Let's start with a phenylalanine. It sits on a helix of the target, its ring is exposed among leucines and alanines, and several binder side chains crowd onto it at once. Beside that greasy patch runs the open edge of a strand, where the binder lays down a strand of its own. So the site asks for two things: oil on one side, orderly backbone pairing on the other.

The target is the FUZ/MON1/HPS1 first Longin domain-containing protein from Archaea, and the sequence shown may be just one domain of it. The binder is a minibinder of 63 residues. Everything here, structures and binding effects alike, is computed; nothing has been measured at the bench.

Target sequence: MAKLIQDIWIMADSGIVLFHRVFSQQIDAQLFGGLMTALSVFAEQLSKGGLTNFELSDKRFSVIKRNDLLFIANSSKNQKPKKVAQELDVITERFFELYNDDFMAHFNGNIKQFEAFEREIENSLEETKRKFQKAFW
Starting binder sequence: MIIRFSVQDKSALRKFEKEIRELAGGDSKEAQIALRAVFSALARFIRETNQKPVTLILELRDD

Folding the sequences together gives this model.
């Protein structure tokens, strides 16, 4: 099955990448994090709502900012933007269910604690698909 | 709001910076500092990834 969301990044507003799942890694995560922080800050200077999507070269990215974290996912430009944003929103909600305010307040800088999140992304997306299938059929 | 630009060299960056400043309608130092940070980060990104001319489109939420 072709996945709707290809690559995922979760980063702090400091530019530190907390988690990423990329299938073809040729770019340093810190380099990407720096670019995304700069884009987000610039976008907020132009509009309070900030950055929601961007395209770079032939890839389209969806962005959610919540609780001072950026959640970024890319998809092919053939995908429907609302569906991509909906899946990213599910991932965002799942992240804060696992790493709630208390966990984040006591976070010691060890980003390895987020490595298990990849499995949770797959579980969350599968549950969402089942719900939609039941609701319509 | 959608912003489209291409980044190929220093002259393209200066032209884009001027256009965005005029679009933003002012002398906001914060916006200018943020814009220069974007171009610095984008220039580094292009250099480190050996990318050809880059088109960047930004979509912003109104409000």
């Amino acid at each position: 099955m072709a996945k709707l969301i290809q690559d995922i990044w979760i980063m702090a507003d400091s530019g530190i990448v907390l988690f990423h799942r990329v299938f073809s890694q040729q770019i340093d995560a810190q380099l990407f994090g720096g670019l995304m922080t700069a884009l987000s800050v610039f976008a907020e200077q132009l509009s309070k709502g900030g950055l929601t999507n961007f395209e770079l070269s032939d890839k389209r990215f969806s962005v959610i900012k919540r609780n001072d974290l950026l959640f970024i996912a890319n998809s092919s430009k053939n995908q429907k933007p609302k569906k991509v944003a909906q899946e990213l929103d599910v991932i965002t909600e799942r992240f804060f269910e696992l790493y709630n305010d208390d966990f984040m307040a006591h976070f010691n800088g060890n980003i390895k604690q987020f490595e298990a999140f990849e499995r949770e992304i797959e579980n969350s997306l599968e549950e969402t698909k089942r719900k939609f299938q039941k609701a319509f059929w | 709001m959608i912003i489209r630009f291409s980044v190929q060299d220093k002259s393209a960056l200066r032209k884009f910076e001027k256009e965005i400043r005029e679009l933003a309608g002012g002398d906001s130092k914060e916006a200018q500092i943020a814009l220069r940070a974007v171009f610095s980060a984008l220039a580094r990104f292009i250099r480190e990834t050996n990318q050809k001319p880059v088109t960047l489109i930004l979509e912003l939420r109104d409000d």

The phenylalanine is target Phe42. In the starting model, binder Ile20, Ala34, Leu35, Val38 and Leu58 all pack against it. Further along the binder's second helix, Ala41, Leu42 and Phe45 cover target Leu35 and Leu31. The binder's second strand, roughly Thr55 to Arg61, pairs with target residues 50 to 57, while binder Leu60 reaches into a pocket around target Ala43, Leu46 and Ser47. This starting design is our first reference, and each step is compared with the reference of the moment.

Step one makes three mutations on the binder's second helix: Glu30 to Lys, Ala31 to Ile and Ala41 to Ser. Glu30 only grazes target Gln45, Ala31 packs on that same glutamine, and Ala41 sits against target Leu35. The prediction: the trio seems not to matter for binding, so the reference stays. All three contacts persist in the model. Probably the charge swap at 30 counts for little because that side chain hardly meets the target.

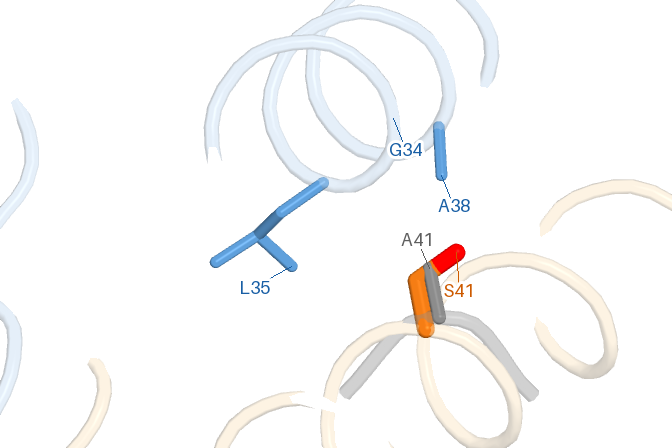
Binder mutation Ala41 to Ser, with the old side chain in gray, the new one in orange and target Gly34, Leu35 and Ala38 in blue. Dashes in these pictures mark polar contacts in a single prediction; the discussion ignores those that don't recur across predictions.

Step two combines Leu35 to Ile, Thr55 to Asp and Ile57 to Val. Binder Leu35 packs on target Phe42; Thr55 and Ile57 pair through their backbones with target Ser57 and Glu55, and Ile57 also rests on Glu55. With this variant, binding is expected to stay level with the reference, which we keep. The pairing survives, as does the packing on Phe42, though Ala31 loses its hold on target Gln45. Ile and Val are both greasy, like the residues they replace, which may be why little changes.

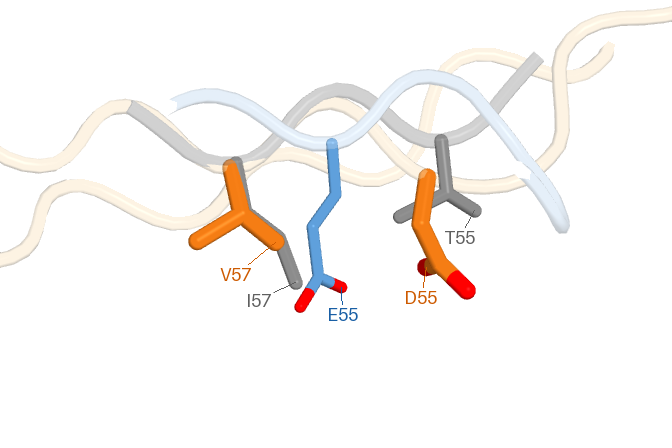
Binder mutations Ile57 to Val and Thr55 to Asp, shown with target Glu55.

Step three takes two loop residues, Gly26 to Lys and Asp62 to Gln. Gly26 has no steady contact with the target, and Asp62 only brushes target Ser47. Put these into the binder and the target should find it an unchanged partner; the reference stands. Neither position gains a firm contact, and Leu58 loses its packing on target Phe42. Both sites lie at the margin of the interface, a plausible reason for the flat result.

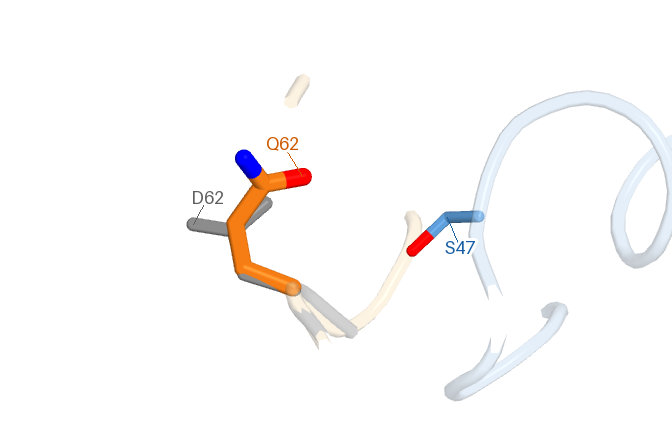
Binder mutation Asp62 to Gln, shown with target Ser47.

Step four brings Asp62 to Gln back, now alongside Ala37 to Arg and Glu48 to Phe. Ala37 lightly touches target Ala38, while Glu48, in the loop after the second helix, packs on target Leu31. Predicted binding change: an increase, and a plain one. All three mutations enter the reference. Position 48 still packs on Leu31, now with an aromatic ring, which should suit a leucine better than a charged side chain does. But the three arrive together, so none can claim the gain. The model also places binder Glu59 close to target Glu55, two like charges.

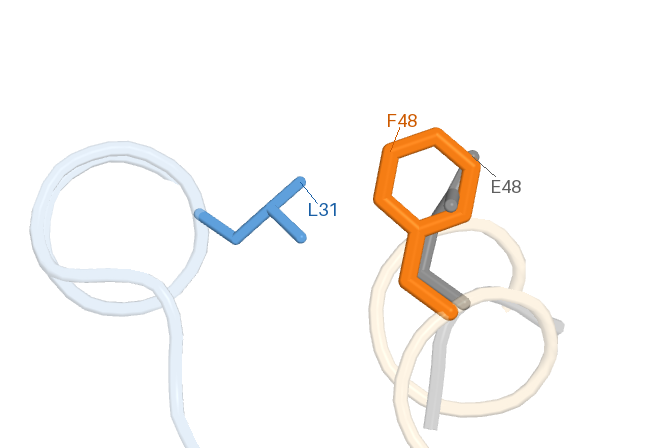
Binder mutation Glu48 to Phe, shown with target Leu31.

Step five returns to position 30, with Glu30 to Tyr as the only mutation. The glutamate grazes target Gln45. Once the change is made, the interaction is predicted to be preserved as in the reference, and we carry nothing forward. Tyrosine grazes the same glutamine, and Phe48 picks up a contact with target Asp28. A bigger side chain probably has little to grip here.

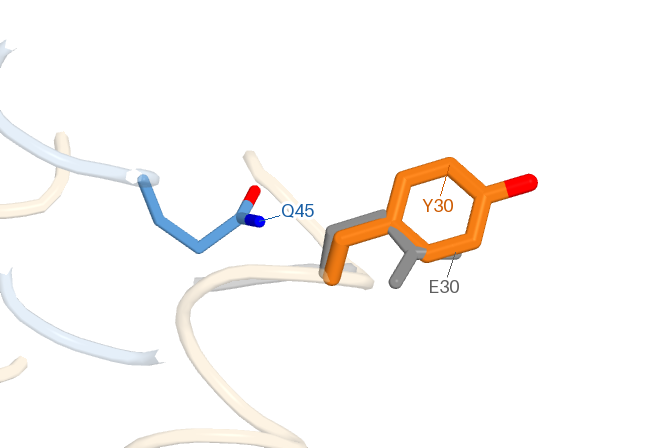
Binder mutation Glu30 to Tyr, shown with target Gln45.

Step six pairs Arg44 to Ile with Arg61 to Lys. Arg44 packs on target Leu31. Arg61 pairs through its backbone with target Gly50, its backbone also hydrogen-bonds to Ser47, and it packs on Gly49 and Thr52. The modelled comment: no real effect on binding, so the reference holds. Ile44 now only skims Leu31, but Lys61 keeps every contact. Lysine retains the positive charge, and the backbone bonds don't depend on the side chain's identity, which fits the result.

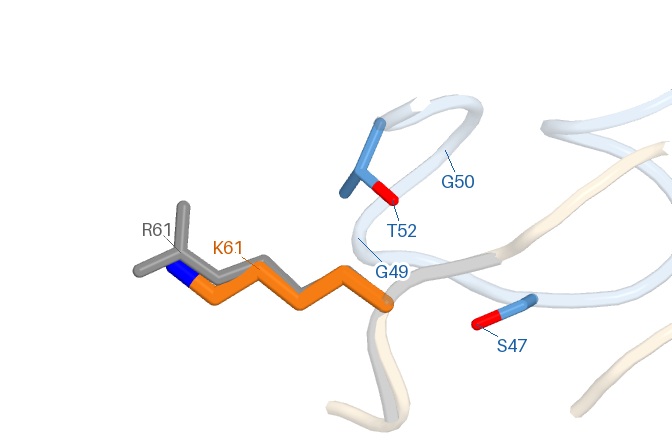
Binder mutation Arg61 to Lys, shown with target Ser47, Gly49, Gly50 and Thr52.

Step seven is a single mutation, Phe48 to Pro, at the loop position where the phenylalanine packs on target Leu31. With it, binding is expected to increase relative to the reference, again plainly, and Pro48 is carried forward. Yet the proline barely meets Leu31, so contacts don't explain the gain. Perhaps proline's stiffness helps hold the loop in shape.

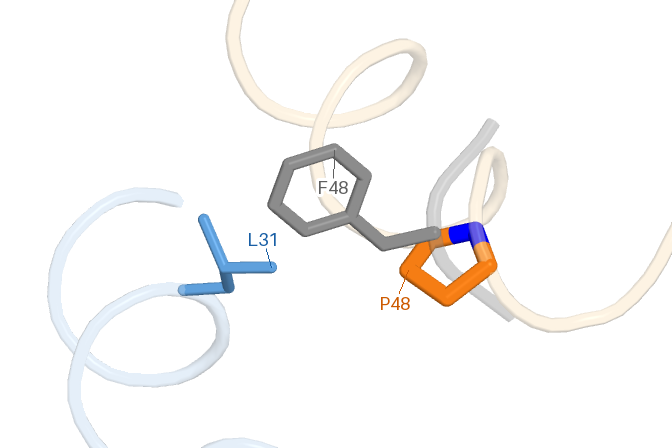
Binder mutation Phe48 to Pro, shown with target Leu31.

Step eight tries Glu30 to Tyr again, this time with Pro48 in place. As before, the glutamate only grazes target Gln45. If tyrosine goes in, the target is predicted to find an unchanged partner, and Glu30 stays. The new ring makes the same faint contact, consistent with a position at the rim.

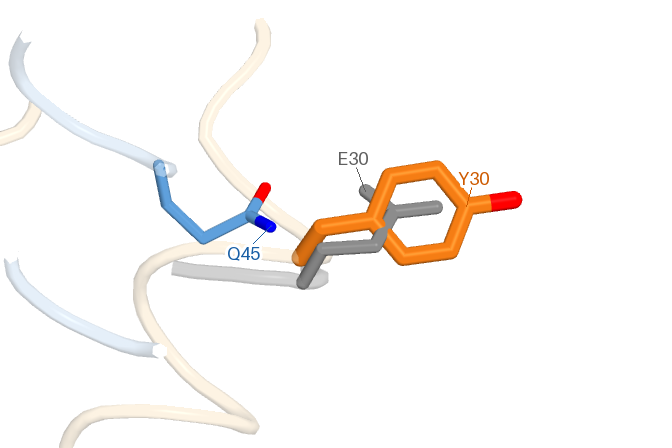
Binder mutation Glu30 to Tyr, shown with target Gln45.

Step nine changes Glu59 to Leu on the pairing strand. Glu59 pairs by backbone with target Thr52 and Asn53, packs on Asn53 and forms a salt bridge with target Arg60. Predicted binding change: a decrease, so the glutamate stays. The backbone pairing survives, but the salt bridge is gone. A greasy side chain is probably a poor match for such polar neighbours.

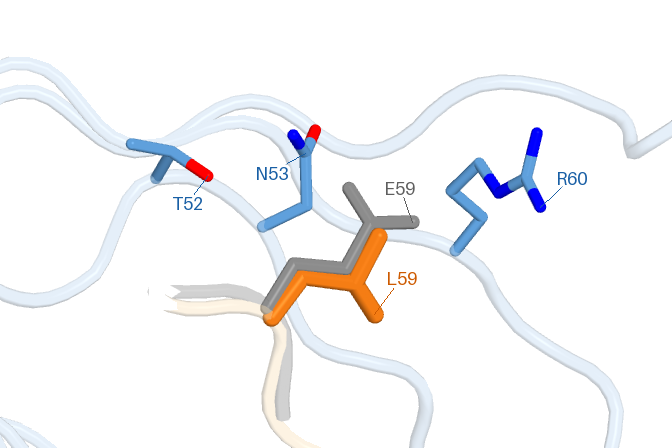
Binder mutation Glu59 to Leu, shown with target Thr52, Asn53 and Arg60.

Step ten moves to the binder's first residue, Met1 to Phe. The methionine packs on target Leu46. Once phenylalanine replaces it, the interaction is predicted to be badly undermined, and Met1 stays. Phe1 just skims Leu46 and Ser47. The likely reason is shape: a bulky, rigid ring may not settle where a flexible methionine does.

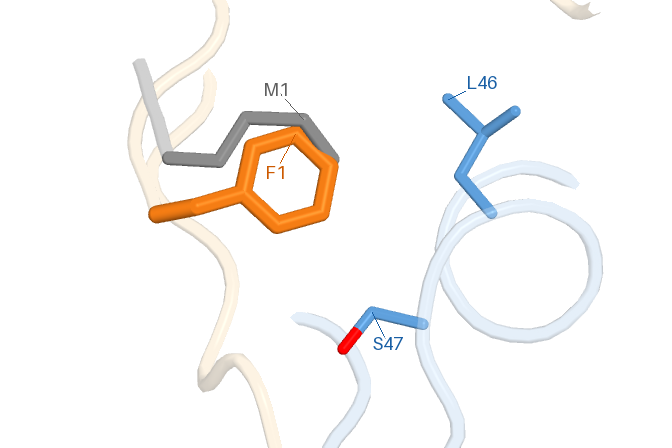
Binder mutation Met1 to Phe, shown with target Leu46 and Ser47.

Step eleven is Glu59 to Asp, at the strand position with the salt bridge to target Arg60. The model's comment on this one: it seems to hurt binding. The reference keeps glutamate. Aspartate retains the backbone pairing and the packing on target Asn53, but not the salt bridge. It carries the same charge on a shorter side chain, so it may simply fall short.

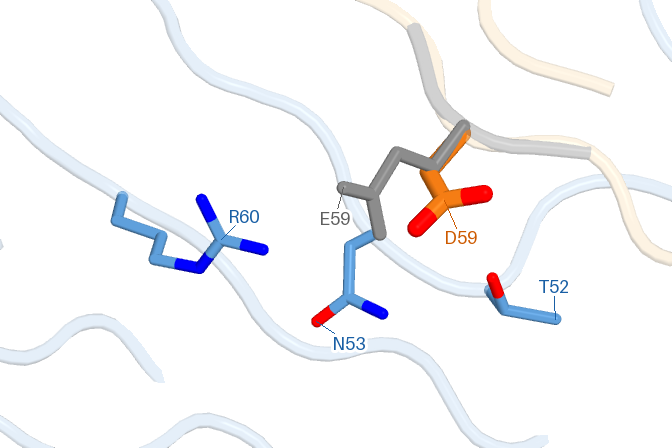
Binder mutation Glu59 to Asp, shown with target Thr52, Asn53 and Arg60.

Step twelve joins Ala31 to Ser with Leu56 to Ile. Ala31 packs on target Gln45, and binder Leu56 packs on the target's own Leu56. With both in place, binding is expected to decrease greatly, and neither is kept. The model no longer settles on a trustworthy arrangement of the two proteins, so there are no new contacts to read and no way to say which mutation does the harm.

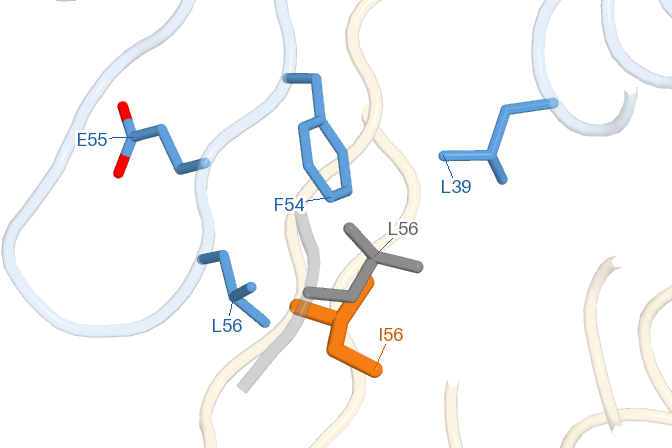
Binder mutation Leu56 to Ile, shown with target Leu39, Phe54, Glu55 and Leu56.

Step thirteen is Leu60 to Phe. This leucine fills the pocket formed by target Ala43, Leu46, Ser47 and Leu51. Build in the phenylalanine and the target is predicted to find a looser partner, so Leu60 remains. The ring touches the same four residues, so the contact list doesn't explain the loss; a larger side chain may fit the space less comfortably.

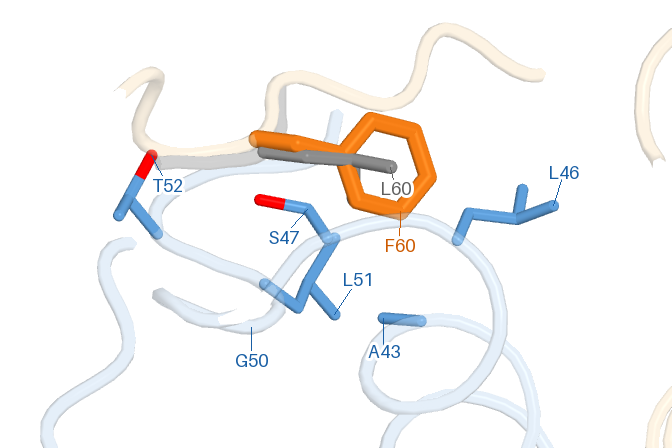
Binder mutation Leu60 to Phe, shown with target Ala43, Leu46, Ser47, Gly50, Leu51 and Thr52.

Step fourteen makes three mutations: Ala41 to Gly, Thr55 to Asp and Glu59 to Thr. Ala41 packs on target Leu35, Thr55 pairs with target Ser57, and Glu59 holds its pairing and its salt bridge to Arg60. Predicted binding change: a large decrease. All three are dropped. Again no dependable pose emerges. Glycine does tend to loosen helices, but with three changes at once that remains only a suspicion.

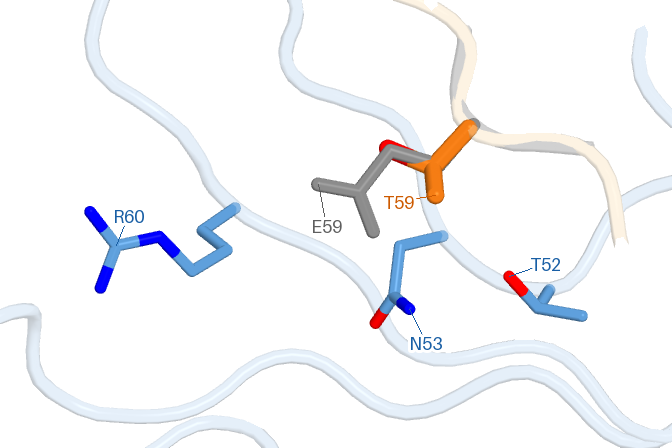
Binder mutation Glu59 to Thr, shown with target Thr52, Asn53 and Arg60.

Step fifteen combines Ala31 to Gly, Val38 to Lys and Ile57 to Met. Ala31 packs on target Gln45, Val38 nestles against Ala38, Leu39 and Phe42, and Ile57 pairs with Glu55. Once these are made, the interaction is predicted to be severely undermined, and the reference is untouched. The modelled complex loses its definition here too. A charged lysine facing that oily patch is a natural suspect, though nothing isolates it.

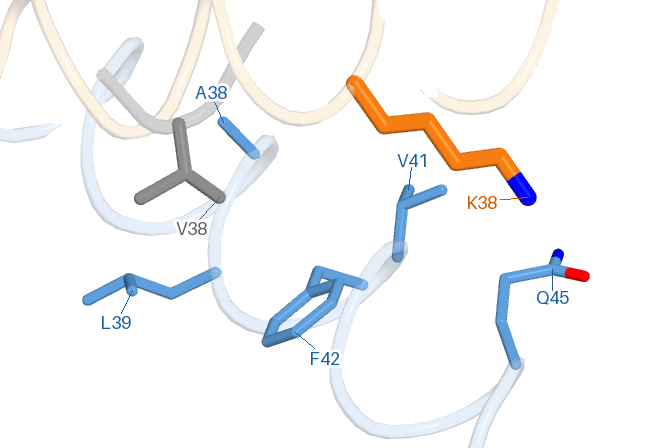
Binder mutation Val38 to Lys, with the variant laid onto the earlier design's pose, shown with target Ala38, Leu39, Val41, Phe42 and Gln45.

Step sixteen is Phe16 to Tyr, on the binder's first helix, where the phenylalanine has no steady contact with the target. The modelled comment: it seems to help binding, and by a large margin. Tyr16 joins the reference. It still makes no steady contact itself, but binder Leu23 now packs on target Leu46, and Arg44 on Leu31. The added hydroxyl may act indirectly, through the binder's own structure; the contacts alone don't settle it.

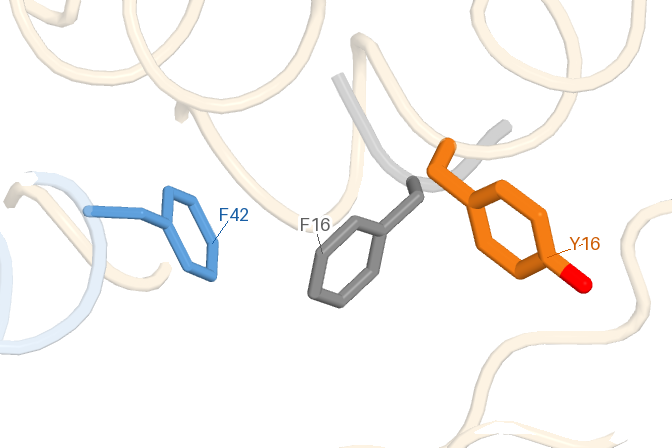
Binder mutation Phe16 to Tyr, shown with target Phe42.

Step seventeen goes back to the pocket with Leu60 to Ala. The leucine packs on target Ala43, Leu46, Ser47 and Leu51. With alanine, binding is expected to decrease greatly, and Leu60 stays. Ala60 only brushes the pocket, and Leu23 lets go of target Leu46, though Ile3 now reaches it. The small side chain probably leaves the pocket underfilled.

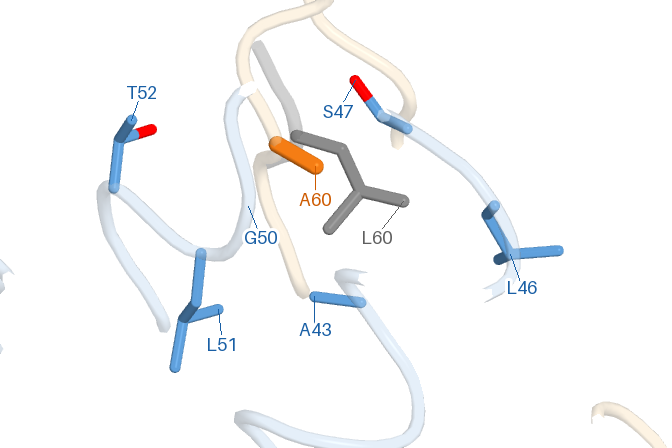
Binder mutation Leu60 to Ala, shown with target Ala43, Leu46, Ser47, Gly50, Leu51 and Thr52.

Step eighteen pairs Leu35 to Phe with Glu59 to Thr. Leu35 packs on target Phe42; Glu59 pairs with Thr52 and Asn53 and bridges to Arg60. Put both in and the target is predicted to find a tighter partner, by a plain margin, so both are carried forward. Phe35 still packs on Phe42, ring near ring. Thr59 keeps the strand pairing without the salt bridge, and Leu58 loses its contact with target Leu39. Aromatic packing may contribute, but the two effects can't be separated.

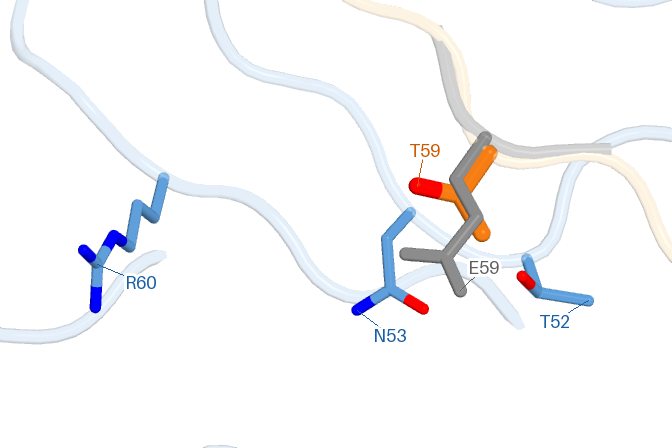
Binder mutation Glu59 to Thr, shown with target Thr52, Asn53 and Arg60.

That variant is the best design overall, predicted to bind far better than the starting one. It carries Tyr16, Phe35, Arg37, Pro48, Thr59 and Gln62.

Final binder sequence: MIIRFSVQDKSALRKYEKEIRELAGGDSKEAQIAFRRVFSALARFIRPTNQKPVTLILTLRQD

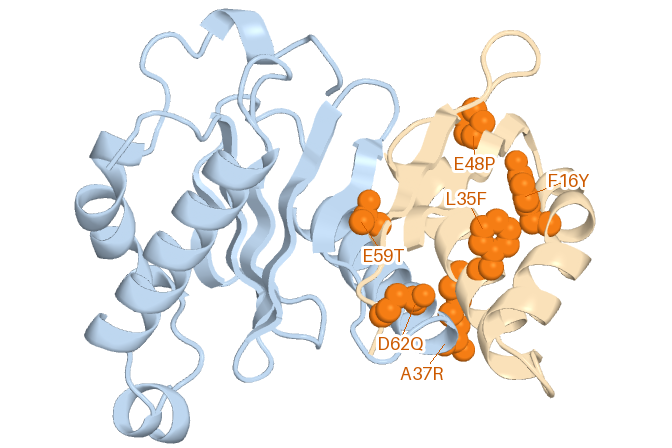
The whole final complex, with the target in pale blue, the binder in pale orange and the side chains that differ from the start as orange spheres.

So what does this target want from a binder? On the helix patch, the predictions favor small or greasy side chains: Ala34, Val38, Ala41, Leu42 and Phe45, around target Phe42, Leu35 and Leu31. At 35, isoleucine and leucine look equivalent, and phenylalanine appears only in a winning pair. Lysine at 38 is best avoided, with the caution that it was tried only in company.

In the pocket by target Leu46, position 60 wants leucine: phenylalanine is predicted to be worse and alanine much worse. Nearby, Met1 is favored over phenylalanine.

Along the strand, keep the backbone pairing from 55 to 61. At 59, leucine and aspartate each look worse than glutamate, while threonine sits in one poor combination and one good one, so its verdict depends on its partners. The salt bridge to target Arg60 is evidently not indispensable.

Position 30 tolerates lysine or tyrosine, and lysine at 61 appears harmless. And look beyond direct contact: proline at 48 and tyrosine at 16 are both predicted to help while hardly touching the target, or not touching it at all.